Biochemist: A tryptophan on a loop marks this site on L-rhamnose mutarotase from Marinilabiliales. The binder is an antibody Fv, numbered sequentially along each chain.

The target, possibly one domain of the enzyme: MMEEPSTKKKLQRVCLTLDLVNDPNLISEYKKYHRPANTWEVIIEGIRNAGIEIMDIYNVDNRLFMICEFPSELSLVECWRKMADAPKQDEWAELMAKFQQALPGHKLEWVEMERIFTLNNTN

The starting design: VH: QVQLVESGGGVAQPGRSLRLSCAASGFKFKYYSMHWVRQAPGKGLEWVAGISFDGEDKYYTDSVKGRFTISRDNSRSTLYLDINSLRAEDTAVYYCARFDLGKNESAIDLWGLGTLVTVSS VL: DIQVTQSPSSLSAFVGDRVTITCRASQGISNYLNWYQQKPGRAPKLLISSATRLQRGVPSRFTASGSGTHFTLTISSLQPEDFATYYCQQYDSSPRIAFGGGTKVDIK

Computed backbone of the complex, before any changes:
Amino acid sequence: MMEEPSTKKKLQRVCLTLDLVNDPNLISEYKKYHRPANTWEVIIEGIRNAGIEIMDIYNVDNRLFMICEFPSELSLVECWRKMADAPKQDEWAELMAKFQQALPGHKLEWVEMERIFTLNNTN
Amino acid sequence: QVQLVESGGGVAQPGRSLRLSCAASGFKFKYYSMHWVRQAPGKGLEWVAGISFDGEDKYYTDSVKGRFTISRDNSRSTLYLDINSLRAEDTAVYYCARFDLGKNESAIDLWGLGTLVTVSS
Amino acid sequence: DIQVTQSPSSLSAFVGDRVTITCRASQGISNYLNWYQQKPGRAPKLLISSATRLQRGVPSRFTASGSGTHFTLTISSLQPEDFATYYCQQYDSSPRIAFGGGTKVDIK
């Protein structure tokens, strides 16, 4: 007799940041590529197949902020590596790079942020 | 191989309508914003209309607003300009233009050969 | 909308002359200005992007400068193939863009 999993799947949250070139036209174009009708389905499937269950991107001025959630048994490095190998990811990354600006001292990439405060932490 | 080819120009009377078409080939049309730029005989370049790569946002110069409609069919790699209520001042060569928007270059990097619209009574 | 105006509207020059064309914007547009060359019966060709960036294959005798509201295109030693009409074009208000009135460079 197979038992149902006894625990609810736990997600971990990671936050990442990246900039856009500070050009209103480039910022606007970047956002248009993220309209639901314009997202590449093959990229969405690559994200899901990497184990990522939540990916939300926010923008203010030229700054981007991403919330990414995936099962606690995975790591960001594992998810990113699988996503980088997914179909069409290189083509998508090249397109996105037309609008993106590296953070000082970093390659052109999403940079993981340190959580410096959490309201309900008991540790 | 990479090209834009306009068609649909011709002679028309004032008040009539025309549809201009622009066939794109050799590149992924659906990833570029597109524009129409016209040039009256012996005159300079005038931007007429633009459309986002997804077709959702459309923009017009003031003199054609309400008369001209830009549209695109990404499945056929084709850009359109519907010209209504033609006026004598609409007489021009109409160029189809691909705008490459990016941090390294933001400019019209590909032009068609143009199609002539002549409005005469 | 942001307008750009060119001067002069035309000029005549000899081969070997230095030629300067000016483009002025109705408000500050940073470096969001392109230059195009158009020969008779042909579509325009991009020469300069981002106010100063020379496109691949464009001869080094072409230079451009400026930012804000005042821009110049200079041909240091005019060649026979440079006789054409030159247009500036702003893209600060992209996707709404605008061309200057053009400068016709004729052989003397």

Structural biologist: Every structure and outcome here is computed, and none is measured. At the start, heavy Y31 lies against that tryptophan, target W40. CDR-H2 faces target K32, Y33, R35 and N38, CDR-H3 reaches target L26 and K98, and the light chain meets target D23 and N25.

Biochemist: Each variant is built on the best design so far, the incumbent, and compared with it. Light S93, in CDR-L3, has no lasting contact with the target. Is the predicted effect of light S93L on affinity positive, negative, or null?

Structural biologist: Null, so serine stays. Leucine only grazes target N25, probably burying too little surface to matter.

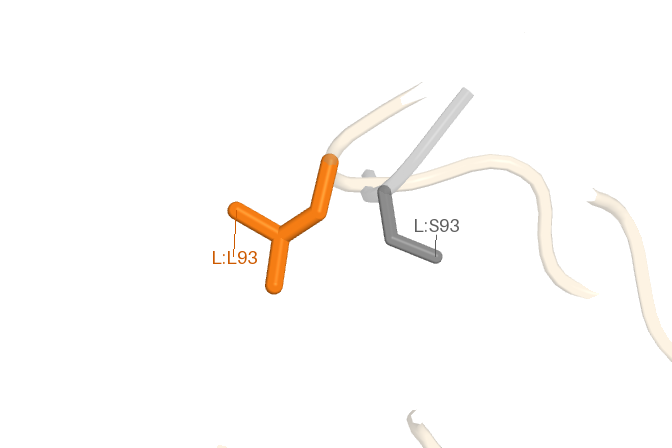
Light S93L, with no target residue near enough to draw; close-ups show old side chains in gray, new ones in orange and target residues in blue. Each close-up shows one of several predicted models, with close polar atoms joined by dashes; the text follows the consensus of the predictions, so the two can differ.

Biochemist: Heavy S52 in CDR-H2 brushes target K32, while light Y32 in CDR-L1 rests against target D23 and hydrogen-bonds to it. Should heavy S52Q + light Y32H go into affinity maturation?

Structural biologist: Optional; predicted binding seems unaffected, and the incumbent stands. Glutamine hydrogen-bonds to target K32, and histidine keeps the bond to target D23. Heavy D54 gains a salt bridge to target K32, but both it and heavy D57 lose theirs to target R35, so gains and losses may cancel.

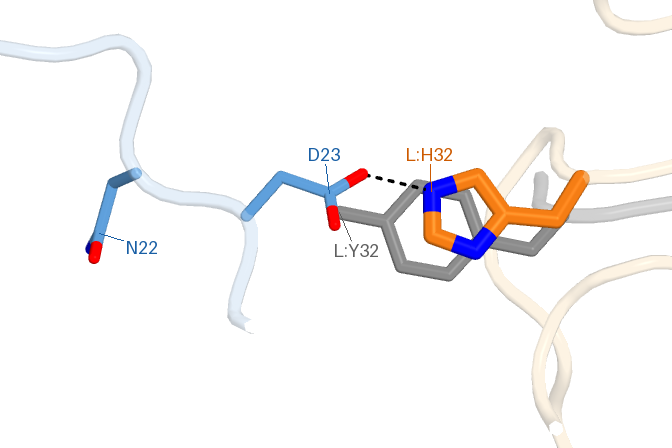
Light Y32H beside target N22 and D23.

Biochemist: Heavy F53 in CDR-H2 nestles among target E29, K32, Y33 and N38. Does heavy F53Y gain or lose affinity?

Structural biologist: It loses a great deal of predicted affinity and is dropped. The variant cannot be placed reliably, so its contacts are unknown. The added hydroxyl may lack room or a hydrogen-bond partner there.

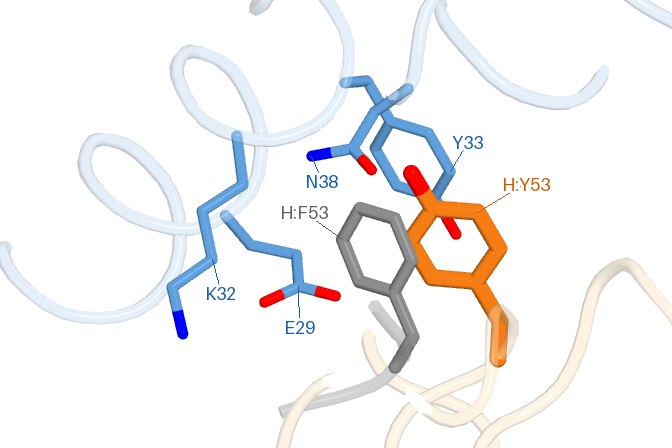
Heavy F53Y among target E29, K32, Y33 and N38.

Biochemist: Take light Y32H alone, replacing the tyrosine that leans on and bonds to target D23. Tighter or looser?

Structural biologist: Tighter, by prediction, and it becomes the incumbent. Histidine keeps the hydrogen bond without the packing; perhaps a smaller polar ring suits the carboxylate better. This suggests that heavy S52Q offset the benefit earlier.

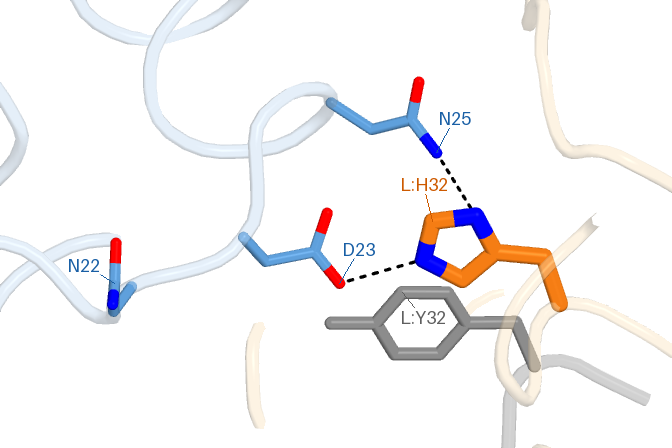
Light Y32H with target N22, D23 and N25.

Biochemist: Heavy E105 in CDR-H3 has no steady partner on the target. What is the effect of heavy E105K on modelled affinity?

Structural biologist: Positive, so it is carried forward. Lysine finds no steady partner either, so contacts don't explain the gain. Reversing the charge might help at longer range, given acidic target residues such as D23 and E29.

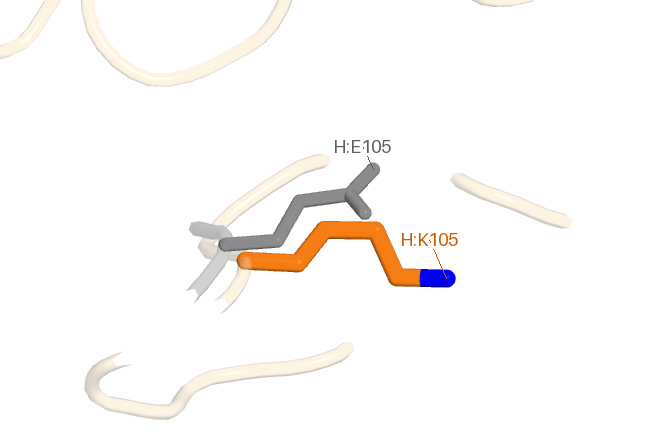
Heavy E105K, with no target residue close enough to show.

Biochemist: Heavy Y31 in CDR-H1 touches target W40 and bonds through its backbone to target Y33. Heavy L101 in CDR-H3 sits against target N25, L26 and E29. Should heavy Y31I + heavy L101F go forward?

Structural biologist: Yes; the pair seems to boost predicted binding and joins the incumbent. Isoleucine keeps the backbone bond and meets target L95. Phenylalanine contacts target L26, E29 and F99, and its backbone bonds to target K98. Both reach new hydrophobic partners, a plausible reason, though neither edit can be credited alone.

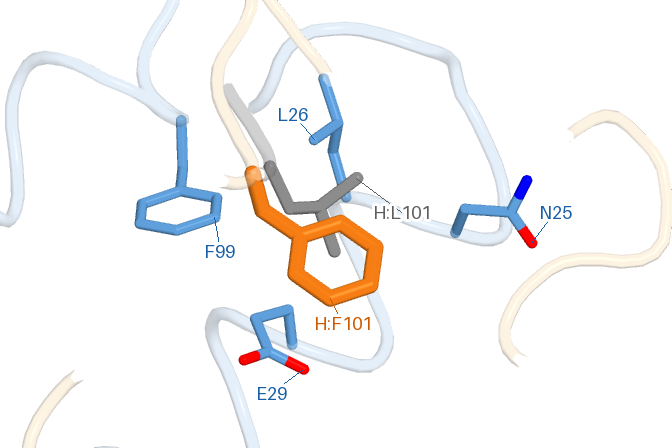
Heavy L101F against target N25, L26, E29 and F99.

Biochemist: Next door, heavy G102 just skims target L26 and K98. Explain whether heavy G102L gains or loses affinity.

Structural biologist: It is predicted to lose heavily, so glycine stays. No dependable bound arrangement emerges. Leucine may crowd the target, or the loop may need backbone angles that glycine adopts most easily.

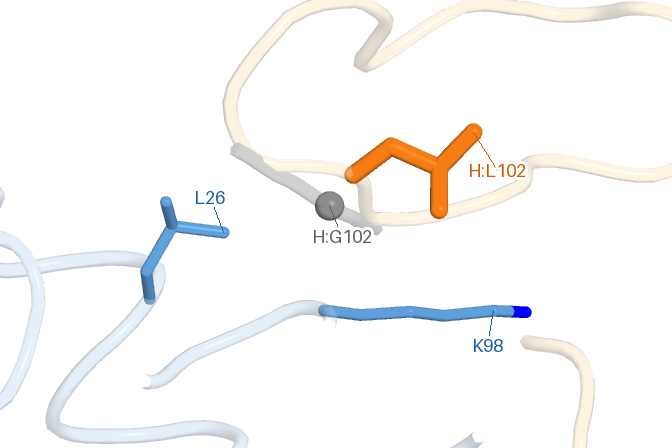
Heavy G102L near target L26 and K98.

Biochemist: Heavy F101 now lies against target L26, E29 and F99, with its backbone bonded to target K98. Tighter or looser after heavy F101W?

Structural biologist: Neither, really, as modelled, so phenylalanine remains. Tryptophan retains those contacts and adds target N25. Apparently the larger ring fits, but phenylalanine already covers the useful surface.

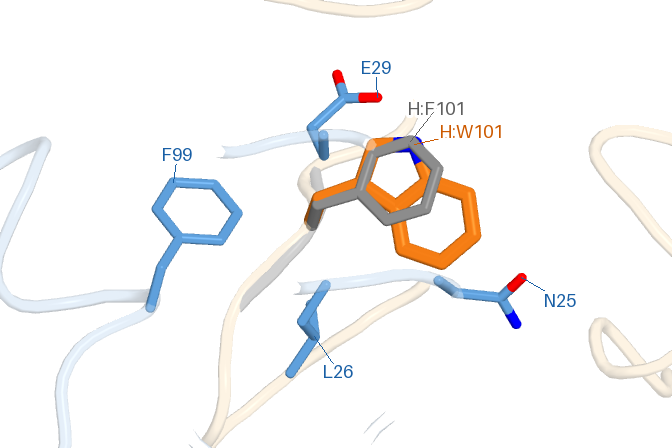
Heavy F101W with target N25, L26, E29 and F99.

Biochemist: Heavy Y59F + heavy F101Y changes that same ring and a CDR-H2 tyrosine that grazes target K32. Positive, negative, or null?

Structural biologist: Null for predicted affinity, and neither edit is kept. Heavy Y101 makes the same contacts as phenylalanine, heavy F59 has no persistent contact, and light S94 loses its packing against target N25. Heavy position 101 seems tolerant of different aromatics.

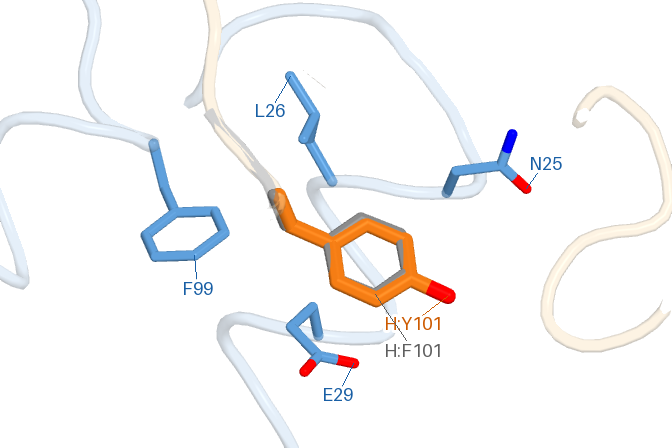
Heavy F101Y beside target N25, L26, E29 and F99.

Biochemist: In CDR-H2, heavy F53 touches target E29, K32, Y33 and N38, and heavy D57 forms salt bridges with target K32 and R35. Does heavy F53L + heavy D57E belong in the maturation round?

Structural biologist: Yes; it is expected to strengthen binding and becomes the incumbent. Leucine keeps only target Y33 and N38, glutamate bridges only to target R35, and heavy K28 loses a salt bridge to target E91. Those losses don't explain an improvement. A smaller hydrophobe and a longer acid might settle with less strain, but their contributions aren't separated.

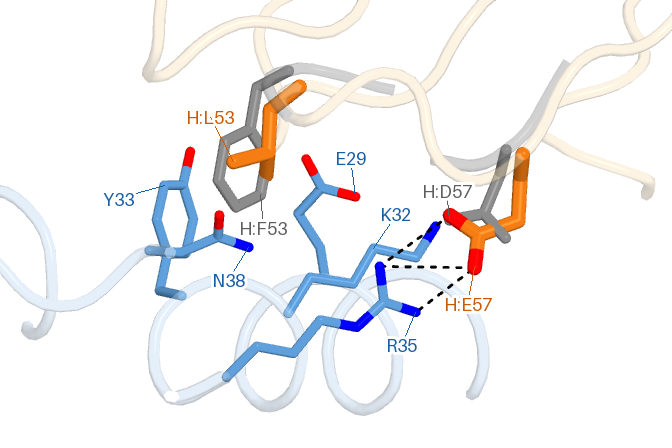
Heavy F53L + heavy D57E with target E29, K32, Y33, R35 and N38.

Biochemist: Heavy K103 in CDR-H3 lies along target V21 and K98, hydrogen-bonds to the backbone of target A97 and Q100, and pairs backbone to backbone with target K98. Light Y91 in CDR-L3 bonds through its backbone to target N25. Does heavy K103S + light Y91R gain or lose affinity?

Structural biologist: Computed affinity falls sharply, and the incumbent holds. There is no trustworthy pose to inspect. Serine is too short to reproduce lysine's reach, though the arginine could also be responsible.

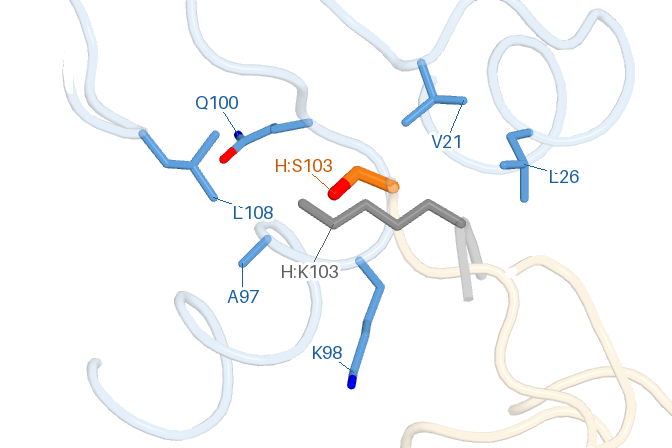
Heavy K103S amid target V21, L26, A97, K98, Q100 and L108.

Biochemist: And light Y91Q alone, at the residue whose backbone bonds to target N25? Tighter or looser?

Structural biologist: Neither, in the prediction, so tyrosine stays. The bond survives, as a backbone contact can when the side chain changes. The ring seems dispensable, although that doesn't show arginine would be tolerated.

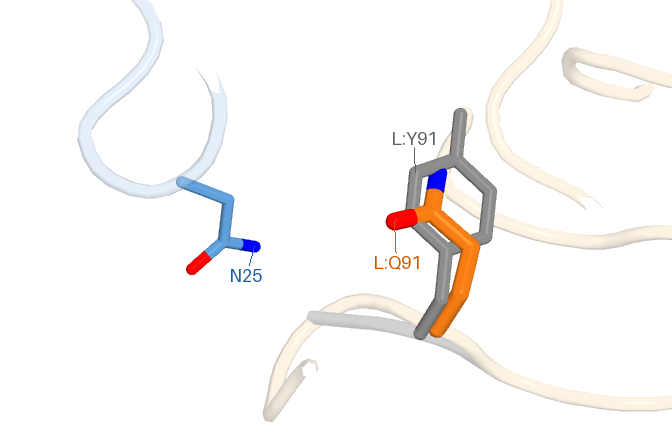
Light Y91Q next to target N25.

Biochemist: In the incumbent, heavy I31 touches target Y33, W40 and L95 and keeps its backbone bond, while heavy E57 pairs with target R35. Is the effect of heavy I31F + heavy E57D positive, negative, or null?

Structural biologist: Negative for modelled affinity, so both are discarded. Aspartate still bridges to target R35. Phenylalanine keeps the contacts with target Y33 and W40 but loses target L95. Heavy K28 also leaves target W40 and sits near target K88, a like charge. Poorer packing and repulsion could explain it, but the shorter acid may contribute.

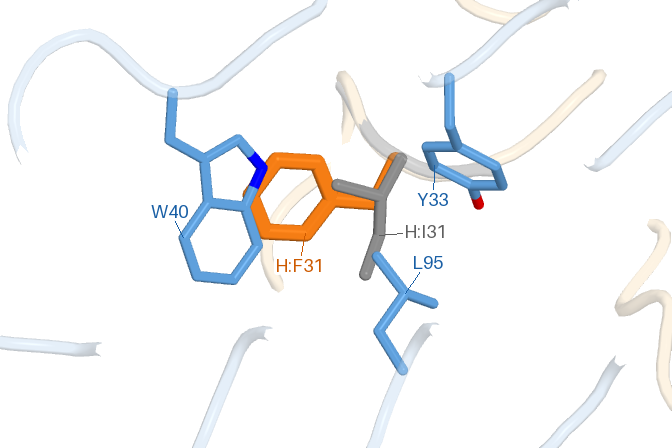
Heavy I31F against target Y33, W40 and L95.

Biochemist: Heavy K28, in CDR-H1, rests on target W40. Should heavy K28S go forward?

Structural biologist: Optional; computed binding seems unchanged, and the incumbent keeps lysine. Serine makes no stable contact, which suggests that this touch on the tryptophan adds little overall.

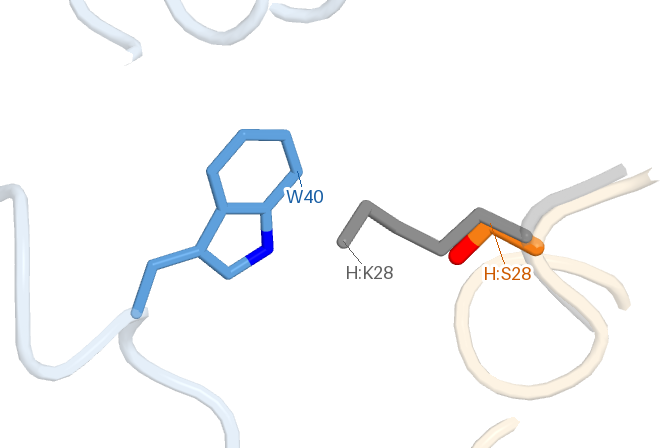
Heavy K28S beside target W40.

Biochemist: Which design comes out best overall?

Structural biologist: The one carrying heavy Y31I + heavy F53L + heavy D57E + heavy L101F + heavy E105K + light Y32H. It is predicted to bind far better than the start, with a confidently modelled interface.

Its sequence: VH: QVQLVESGGGVAQPGRSLRLSCAASGFKFKIYSMHWVRQAPGKGLEWVAGISLDGEEKYYTDSVKGRFTISRDNSRSTLYLDINSLRAEDTAVYYCARFDFGKNKSAIDLWGLGTLVTVSS VL: DIQVTQSPSSLSAFVGDRVTITCRASQGISNHLNWYQQKPGRAPKLLISSATRLQRGVPSRFTASGSGTHFTLTISSLQPEDFATYYCQQYDSSPRIAFGGGTKVDIK

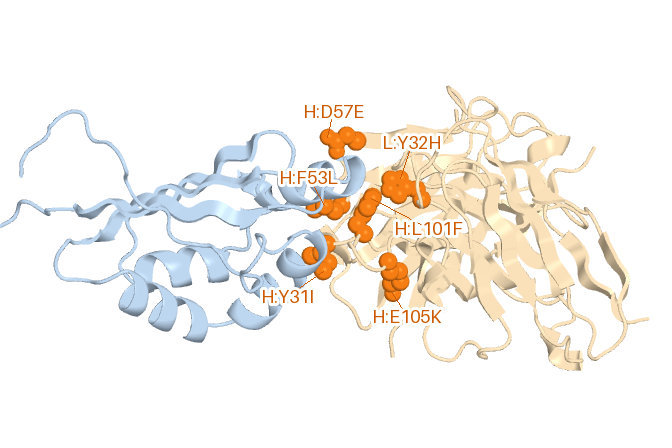
The whole final complex, with the target pale blue, the binder pale orange and side chains that differ from the start as orange spheres.

Biochemist: So what does this target want from a binder?

Structural biologist: The predictions favor hydrophobic side chains sized to their patches: isoleucine at heavy 31 against target Y33, W40 and L95, leucine at heavy 53 against target Y33 and N38, and an aromatic at heavy 101 against target L26 and F99. Each arrived in a pair of edits, so its individual worth is uncertain.

Around them, the favored design has acids at heavy 54 and 57 for target R35, an acid at heavy 100 for target K98, and lysine at heavy 103 reaching the target backbone. Histidine at light 32 serves target D23, while the backbone of light 91 and 92 holds target N25. Lysine is preferred to glutamate at heavy 105, even without steady contact.

The predictions argue against tyrosine at heavy 53 and a bulky replacement for glycine at heavy 102, and against the combinations heavy K103S + light Y91R and heavy I31F + heavy E57D.